# Side-chain swaps in a minibinder for a deltaproteobacterial HEAT repeat protein

The binder covers a largely helical surface of a HEAT repeat domain-containing protein from unclassified Deltaproteobacteria, where acidic side chains surround small hydrophobic patches. Two helices of the 64-residue minibinder lie across it.

Target sequence: MGQAEVQAFETSLIRDEERAVELAQRLTPEELFPLLTKYAKPVHPFGTRERVLGCLSQSEDERAVELLVTFLTPLATNDELRAQAAAVLADRNCGPVADELFDIIGRDVHRLLQLAPTLIGLSRAGGSRCRATLEGLRADLATLNAMTDAALEELEVIA

Starting binder: SREDRFGLRMFKLQKARLQRKAKKHFAAVEASGGKALEDEAVRKESKMYPIRFRILDLGIDKLQ

Predicted structure:
């Protein structure tokens, strides 16, 4: 495509999260991947790396897999970016990411179980905000349970 | 929150990609006159799309 479209895409990675994915789809892989590679690096702000990840999630090019793997490095990537990169990779080839997916689940379940003192504190503090907070948590857990049930269904389909 | 907006955006992007893949898959099944369904892998893929859409839709509904 033209130079102006390439520049608009680069600017969008830096400043405009919602436009970046759309603009990326207008570029050839040869125009796209040098910029995605440049801005995937940990020196760049979280927002820019989020936008790179969004663009990678929509690409079928095999170079996307290589860049997604770079988000799994613990020293370079916060937990949110790592979890989303693992999810995108798992949809394509779950073999390389299976250990990371198990680690994410174990870590998050551990963090959830550490809420026990907070739950006790909320019940003792009482009031309408405490009630609303606890009811919201219960609803969130019900949603997660429904997602888990669906994942178990898919597992049985594959088996 | 910022985490909720990021998660919602990723769920929507994953759903968009899955919709494109499902469209191609079921179009190929239709073009084969249904013969593609003789392959067990094709039948399993056909069954997996609605389950994956359900997971993504639950996430989208929760976060929006």
């Amino acid at each position: 495509m033209g130079q102006a479209e390439v520049q608009a895409f680069e600017t969008s990675l830096i400043r405009d999260e919602e436009r970046a994915v759309e603009l990326a789809q207008r570029l050839t892989p040869e125009e796209l991947f040098p910029l995605l590679t440049k801005y995937a690096k940990p020196v760049h702000p979280f927002g820019t790396r989020e936008r790179v990840l969004g663009c990678l999630s929509q690409s079928e090019d095999e170079r996307a897999v290589e860049l997604l793997v770079t988000f799994l490095t613990p020293l370079a990537t916060n937990d949110e970016l790592r979890a989303q990169a693992a999810a995108v990779l798992a949809d394509r080839n779950c073999g390389p990411v299976a250990d990371e997916l198990f680690d994410i689940i174990g870590r998050d379940v551990h963090r959830l179980l550490q809420l026990a003192p907070t739950l006790i504190g909320l019940s003792r503090a009482g009031g309408s905000r405490c009630r609303a907070t606890l009811e919201g948590l219960r609803a969130d857990l019900a949603t997660l349970n429904a997602m888990t049930d669906a994942a178990l269904e898919e597992l049985e389909v594959i088996a | 929150s910022r985490e909720d907006r990021f998660g919602l955006r990723m769920f929507k992007l994953q759903k968009a990609r899955l919709q494109r893949k499902a469209k191609k898959h079921f179009a190929a099944v239709e073009a084969s006159g249904g013969k593609a369904l003789e392959d067990e892998a094709v039948r399993k893929e056909s069954k997996m799309y609605p389950i994956r859409f359900r997971i993504l839709d639950l996430g989208i509904d929760k976060l929006q």

All structures and outcomes here come from modelling, with no experimental check. Each mutant carries swaps in the binder and is compared with the incumbent, the best design so far.

## Met10→Phe/Leu13→His/Arg17→Tyr

This mutant underperforms in silico. In the binder's first helix, Phe10 adds contact with target Val88, but His13 loses packing on target Gly54 and Gln58. Tyr17 gives up arginine's salt bridges to target Glu60 and Asp91, a plausible cost.

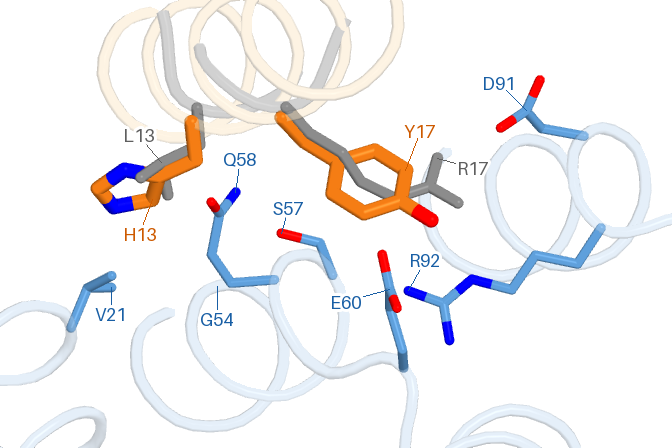
Arg17→Tyr and Leu13→His near target Val21, Gln58, Glu60 and Asp91, with old side chains gray, new ones orange and target residues blue. Throughout, dashed lines are the polar contacts of just the one model drawn; the description keeps to bonds found in a majority of the models.

## Phe6→Tyr/Lys44→Leu/Met48→Lys

These swaps are predicted to diminish binding. The more polar Tyr6 lets go of target Glu80, Leu81 and Gln84. In the second helix, Leu44 cannot make lysine's hydrogen bond to the backbone of target Ile158, while Lys48 simply rests on target Glu154, as methionine does.

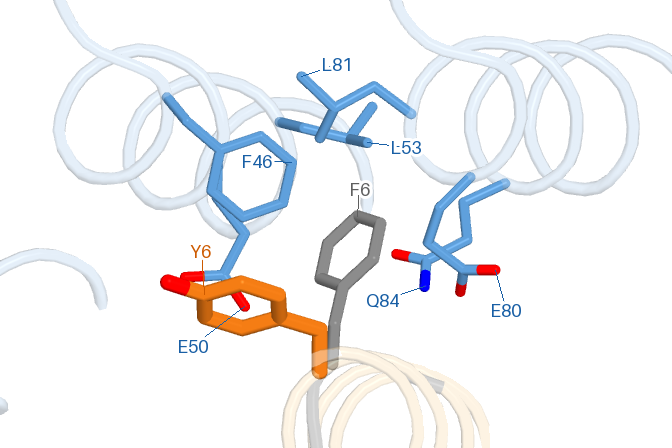
Phe6→Tyr among target Phe46, Glu50, Glu80, Leu81 and Gln84.

## Gly7→Glu/Arg17→Tyr/Lys62→Leu

The ranking is essentially unchanged, so the incumbent stays. Glu7 only grazes target Gln84. Tyr17 and Leu62 forfeit their salt bridges, but Tyr17 lies against target Gln58, Glu60 and Arg92, and Leu62 reaches target Leu144. Added packing may offset the lost charges.

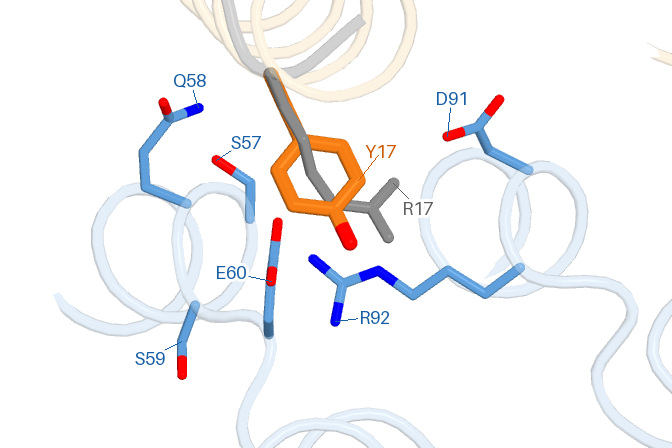
Arg17→Tyr beside target Gln58, Glu60, Asp91 and Arg92.

## Arg2→Met/Lys44→Val/Met48→Asn

The modelled interface deteriorates. Met2 retains neither arginine's salt bridge to target Glu50 nor its contact with target Phe46. The short Val44 touches target Val157 but loses Ile158, and Asn48 stays against target Glu154. Both helices thus shed a polar anchor.

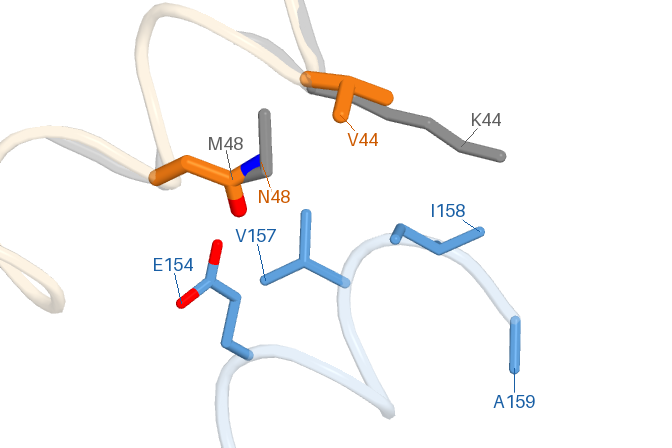
Lys44→Val and Met48→Asn facing target Glu154, Val157 and Ile158.

## Gly7→Tyr/Leu13→Arg/Met48→Arg

This combination ranks level with the incumbent and is not kept. Tyr7 meets target Glu80, and Arg48 pairs with target Glu154 while lying along Val157 and Ile158. Against those gains, Arg13 loses leucine's packing on target Val21 and Gln58, and binder Arg2 loses its salt bridge.

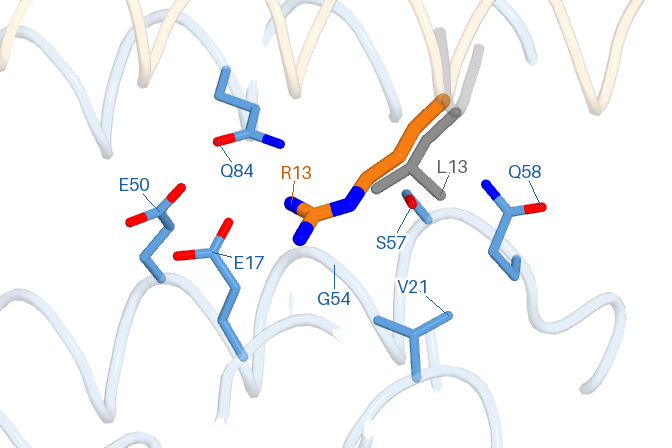
Leu13→Arg near target Val21, Gly54 and Gln58.

## Leu13→Phe/Arg17→Leu/Arg52→Asn

The mutant ranks lower, and the binder shifts on the target. Leu17 takes over the contacts with target Val21, Gly54 and Gln58 held by Leu13, while Phe13 reaches target Glu50. The two arginines' salt bridges to target Glu60, Asp91 and Glu154 disappear, which may let the helices slide.

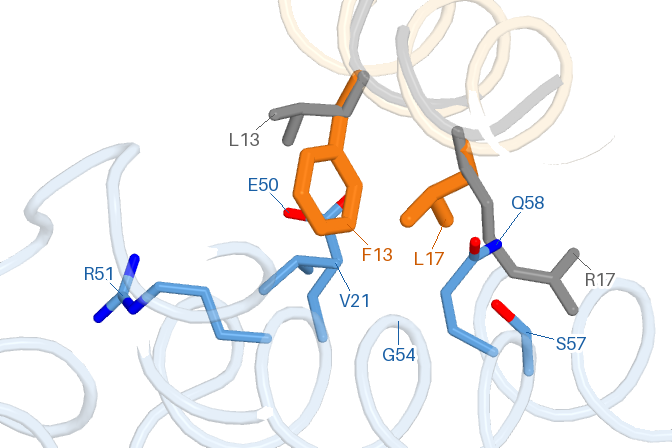
Arg17→Leu and Leu13→Phe near target Val21, Glu50, Gly54 and Gln58, with the old binder superimposed on the new pose.

## Gly7→Met/Met10→Ala/Leu13→Ile

Predicted binding is severely impaired, and the model finds no reliable placement. In the incumbent, Met10 covers target Leu53 and Gln84, and Leu13 covers Val21, Gly54 and Gln58. Alanine may leave a gap and branched isoleucine may fit poorly, but there are no new contacts to confirm this.

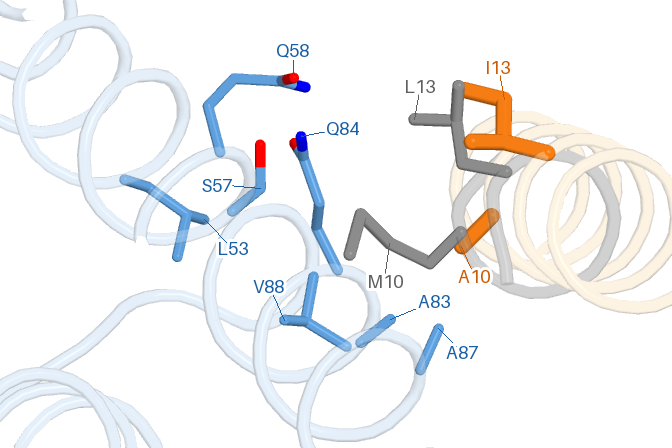
Met10→Ala and Leu13→Ile with target Leu53, Gln58, Gln84 and Val88.

## Met48→Trp/Arg52→His/Leu58→Met

In silico, this set underperforms. Trp48 spreads over target Asp91, Glu154 and Ile158, and Met58 keeps leucine's contacts with target Ala146 and Met147. His52 replaces salt bridges to target Asp91 and Glu154 with a hydrogen bond to Glu154, probably a poor trade between two acids.

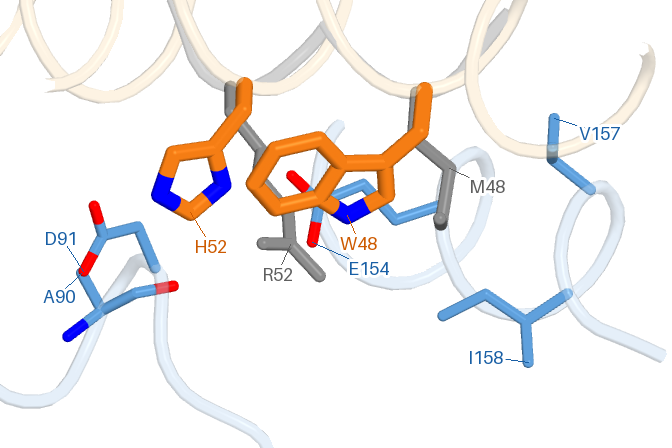
Met48→Trp and Arg52→His beside target Asp91, Glu154 and Ile158.

## Glu3→Arg/Phe11→Tyr/Lys62→Arg

The trio is predicted to boost binding and becomes the incumbent. Arg3 makes no lasting contact but removes a negative charge next to target Glu80. Arg62 keeps the salt bridge to target Asp140, and adds packing on Ala139 and a hydrogen bond to the Gly136 backbone. Tyr11 merely brushes target Met147. Relieved repulsion and arginine's extra hydrogen-bond donors could both contribute.

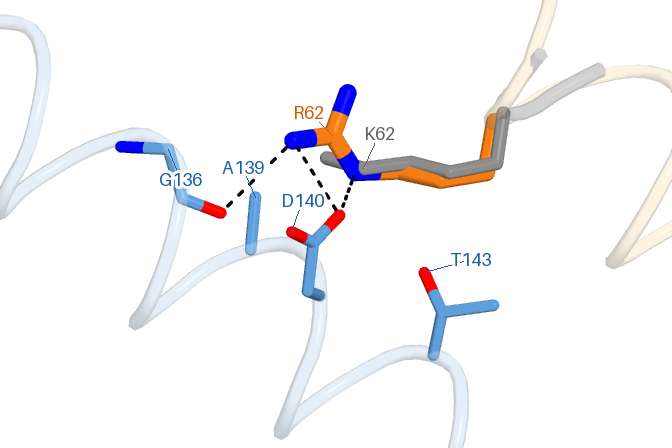
Lys62→Arg with target Gly136, Ala139, Asp140 and Thr143.

## Arg17→Tyr/Arg52→His/Arg54→Tyr

This mutant ranks far lower, with no dependable bound arrangement. The three arginines it replaces form salt bridges to target Glu60, Asp91, Glu153 and Glu154. Removing so much positive charge opposite an acidic surface is the likely cause.

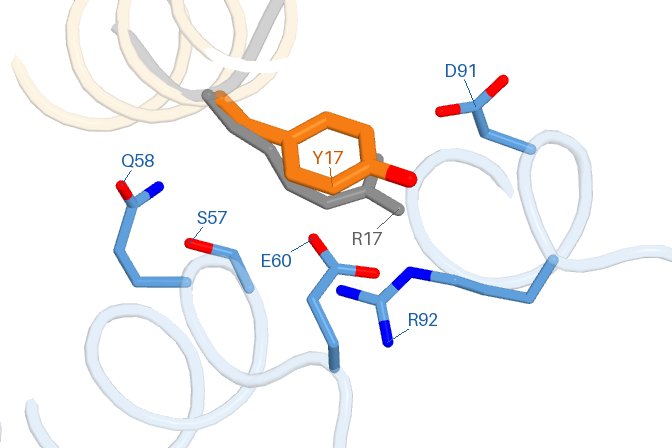
Arg17→Tyr near target Glu60, Asp91 and Arg92, with the mutant overlaid on the incumbent's pose.

## Met10→Ala/Met48→Gln/Arg62→Lys

The modelled interface deteriorates sharply. Ala10 touches target Ala83 instead of Gln84, and nearby binder Phe6 loses target Glu50 and Leu81. Lys62 keeps its salt bridge but releases target Gly136, Ala139 and Thr143. Gln48 gains a hydrogen bond to target Glu154, so the other two swaps are likelier culprits.

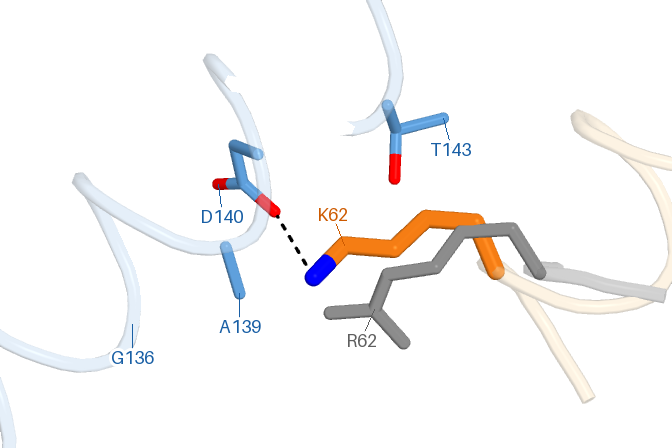
Arg62→Lys opposite target Gly136, Ala139, Asp140 and Thr143.

## Lys44→Phe/Arg54→Ser/Leu58→Tyr

These swaps are predicted to impair binding greatly, and the complex cannot be modelled with confidence. They remove Lys44's hydrogen bond to target Ile158 and Arg54's salt bridge to target Glu153. Tyrosine may also be too bulky for leucine's place on target Ala146 and Met147.

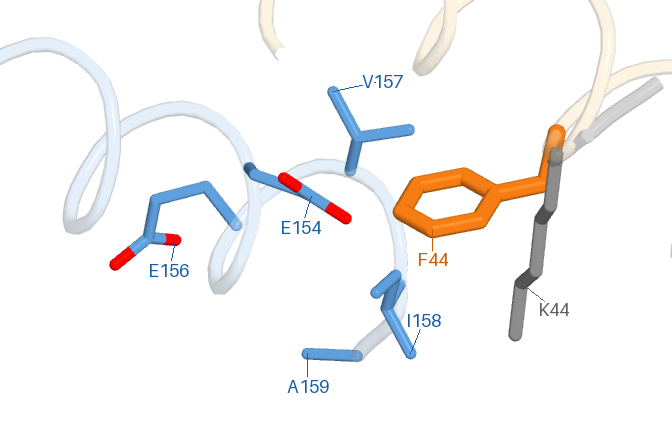
Lys44→Phe near target Val157, Ile158 and Ala159, with the mutant overlaid on the incumbent's pose.

## Arg9→Ser/Arg17→Gln/Lys44→Tyr

Here the design ranks lower. Ser9 loses a salt bridge to target Glu50, and Gln17 rests on target Gln58 without pairing with Glu60 or Asp91. Tyr44 packs broadly and hydrogen-bonds to target Glu154 instead of Ile158, apparently too little to make up for the lost charges.

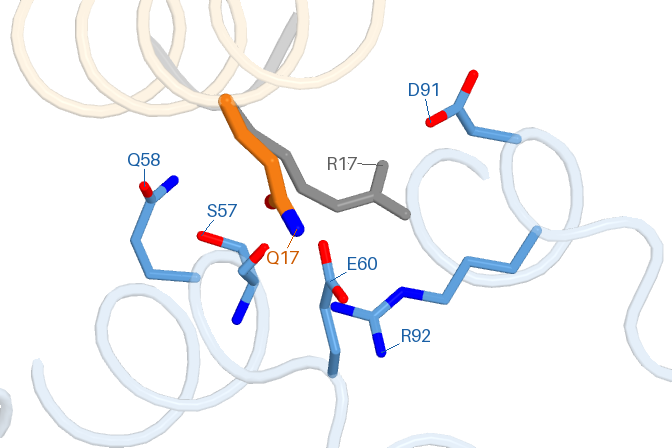
Arg17→Gln beside target Gln58, Glu60 and Asp91.

## Gly7→Tyr/Met10→Val/Met48→Gln

This mutant outperforms the incumbent in silico and replaces it. Where glycine offers almost nothing, Tyr7 lies across target Ala83, Gln84 and Ala87, hydrogen-bonding to Glu80 and the Gln84 backbone. Val10 moves from target Gln84 to Val88, and Gln48 hydrogen-bonds to target Glu154. Tyr7 and Gln48 have each appeared in mutants that brought no gain, so context seems to matter: the compact valine may make room for the ring.

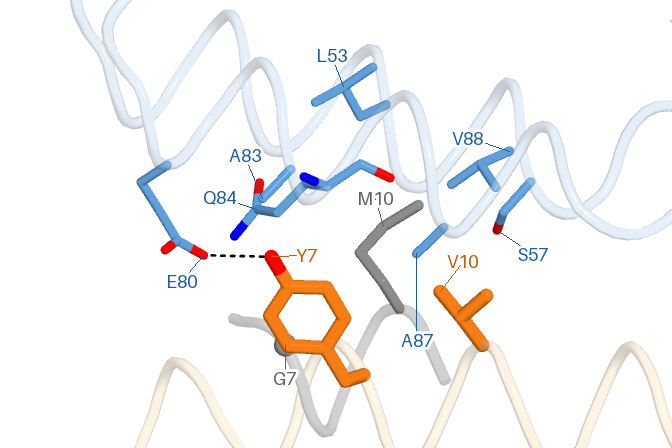
Gly7→Tyr and Met10→Val against target Glu80, Gln84, Ala87 and Val88.

## Leu13→Ala/Arg17→Lys/Asp61→Asn

The modelled interface improves, and all three swaps are carried forward. Ala13 has little contact left with target Ser57 and Gln58. Lys17 keeps the salt bridge to target Asp91 but loses the one to Glu60, along with backbone hydrogen bonds. These contacts do not explain the gain. Binder Arg2 does newly pair with target Glu80, and Asn61, though off the interface, removes a negative charge near an acidic target.

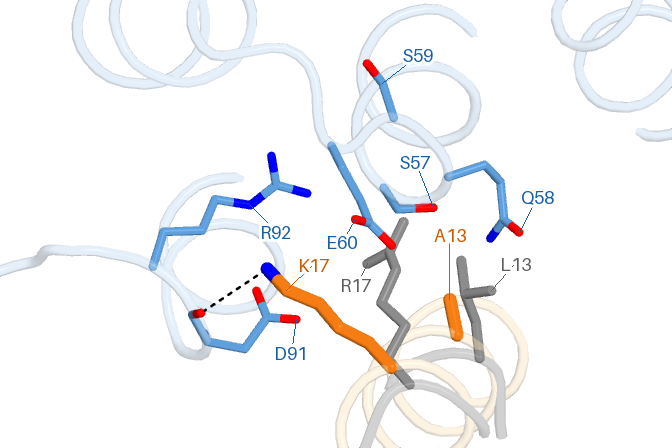
Arg17→Lys and Leu13→Ala near target Ser57, Gln58, Glu60 and Asp91.

## Arg20→His/Leu58→Gln/Arg62→Tyr

Predicted binding diminishes markedly. His20 loses the salt bridge to target Glu60, and the binder's polar Gln58 keeps target Met147 but not Ala146. Tyr62 only leans on target Asp140, without arginine's salt bridge or backbone hydrogen bond, probably loosening the end of the second helix.

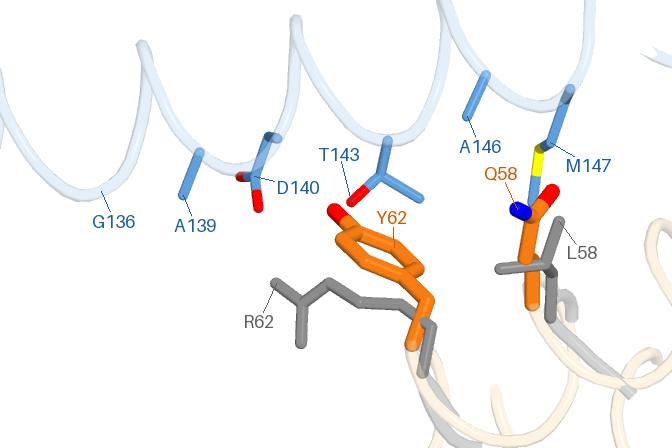
Leu58→Gln and Arg62→Tyr facing target Gly136, Asp140, Ala146 and Met147.

## Gln48→Glu/Ile55→Phe/Gly59→Asn

The mutant underperforms badly in silico. Glu48 turns a hydrogen bond with target Glu154 into a close approach of like charges. Phe55 extends from target Ala150 to Met147 and Ala151, and Asn59 also meets Met147. Repulsion is the clearest suspect, though the larger side chains could crowd the helices.

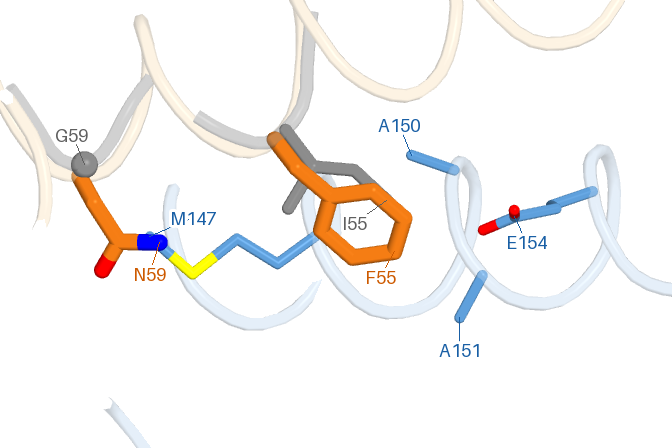
Ile55→Phe and Gly59→Asn against target Met147, Ala150 and Ala151.

## The resulting design

The best design is the Leu13→Ala/Arg17→Lys/Asp61→Asn mutant, which inherits Glu3→Arg/Phe11→Tyr/Lys62→Arg and Gly7→Tyr/Met10→Val/Met48→Gln. It ranks far higher than the start, with a confidently predicted interface.

Final binder: SRRDRFYLRVYKAQKAKLQRKAKKHFAAVEASGGKALEDEAVRKESKQYPIRFRILDLGINRLQ

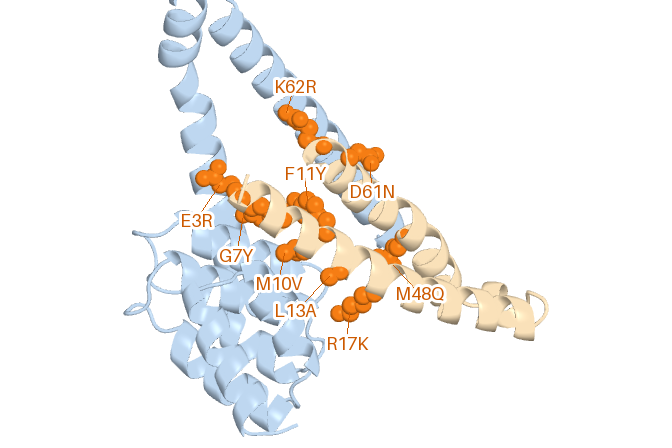
The final complex, with the target pale blue, the binder pale orange and side chains that differ from the start as orange spheres.

## What this target wants from a binder

The predictions favor positive side chains around a modest hydrophobic center, although no swap was tried alone. On the first helix, binder Arg2 and Arg3 serve target Glu50 and Glu80, while Arg9, Lys17 and Arg20 pair with target Glu17, Asp91 and Glu60. Aromatics at binder positions 6 and 7, with valine at 10, cover the patch formed by target Leu53, Gln84, Ala87 and Val88. Position 13 can be small.

On the second helix, the models favor Lys44 for the target's C-terminal backbone, neutral Gln48 and positive Arg52 for target Glu154, and Arg54 for Glu153. Aliphatic Ile51, Ile55 and Leu58 cover target Ala146, Met147 and Ala150, and Arg62 engages target Asp140 and the Gly136 backbone.

The predictions argue against acids at binder positions 3 and 48, alanine at 10, replacing Lys44 or Leu58, and stripping the arginines at 52 and 54. Losing the charge at 17 or 62 is at best neutral, even when packing increases.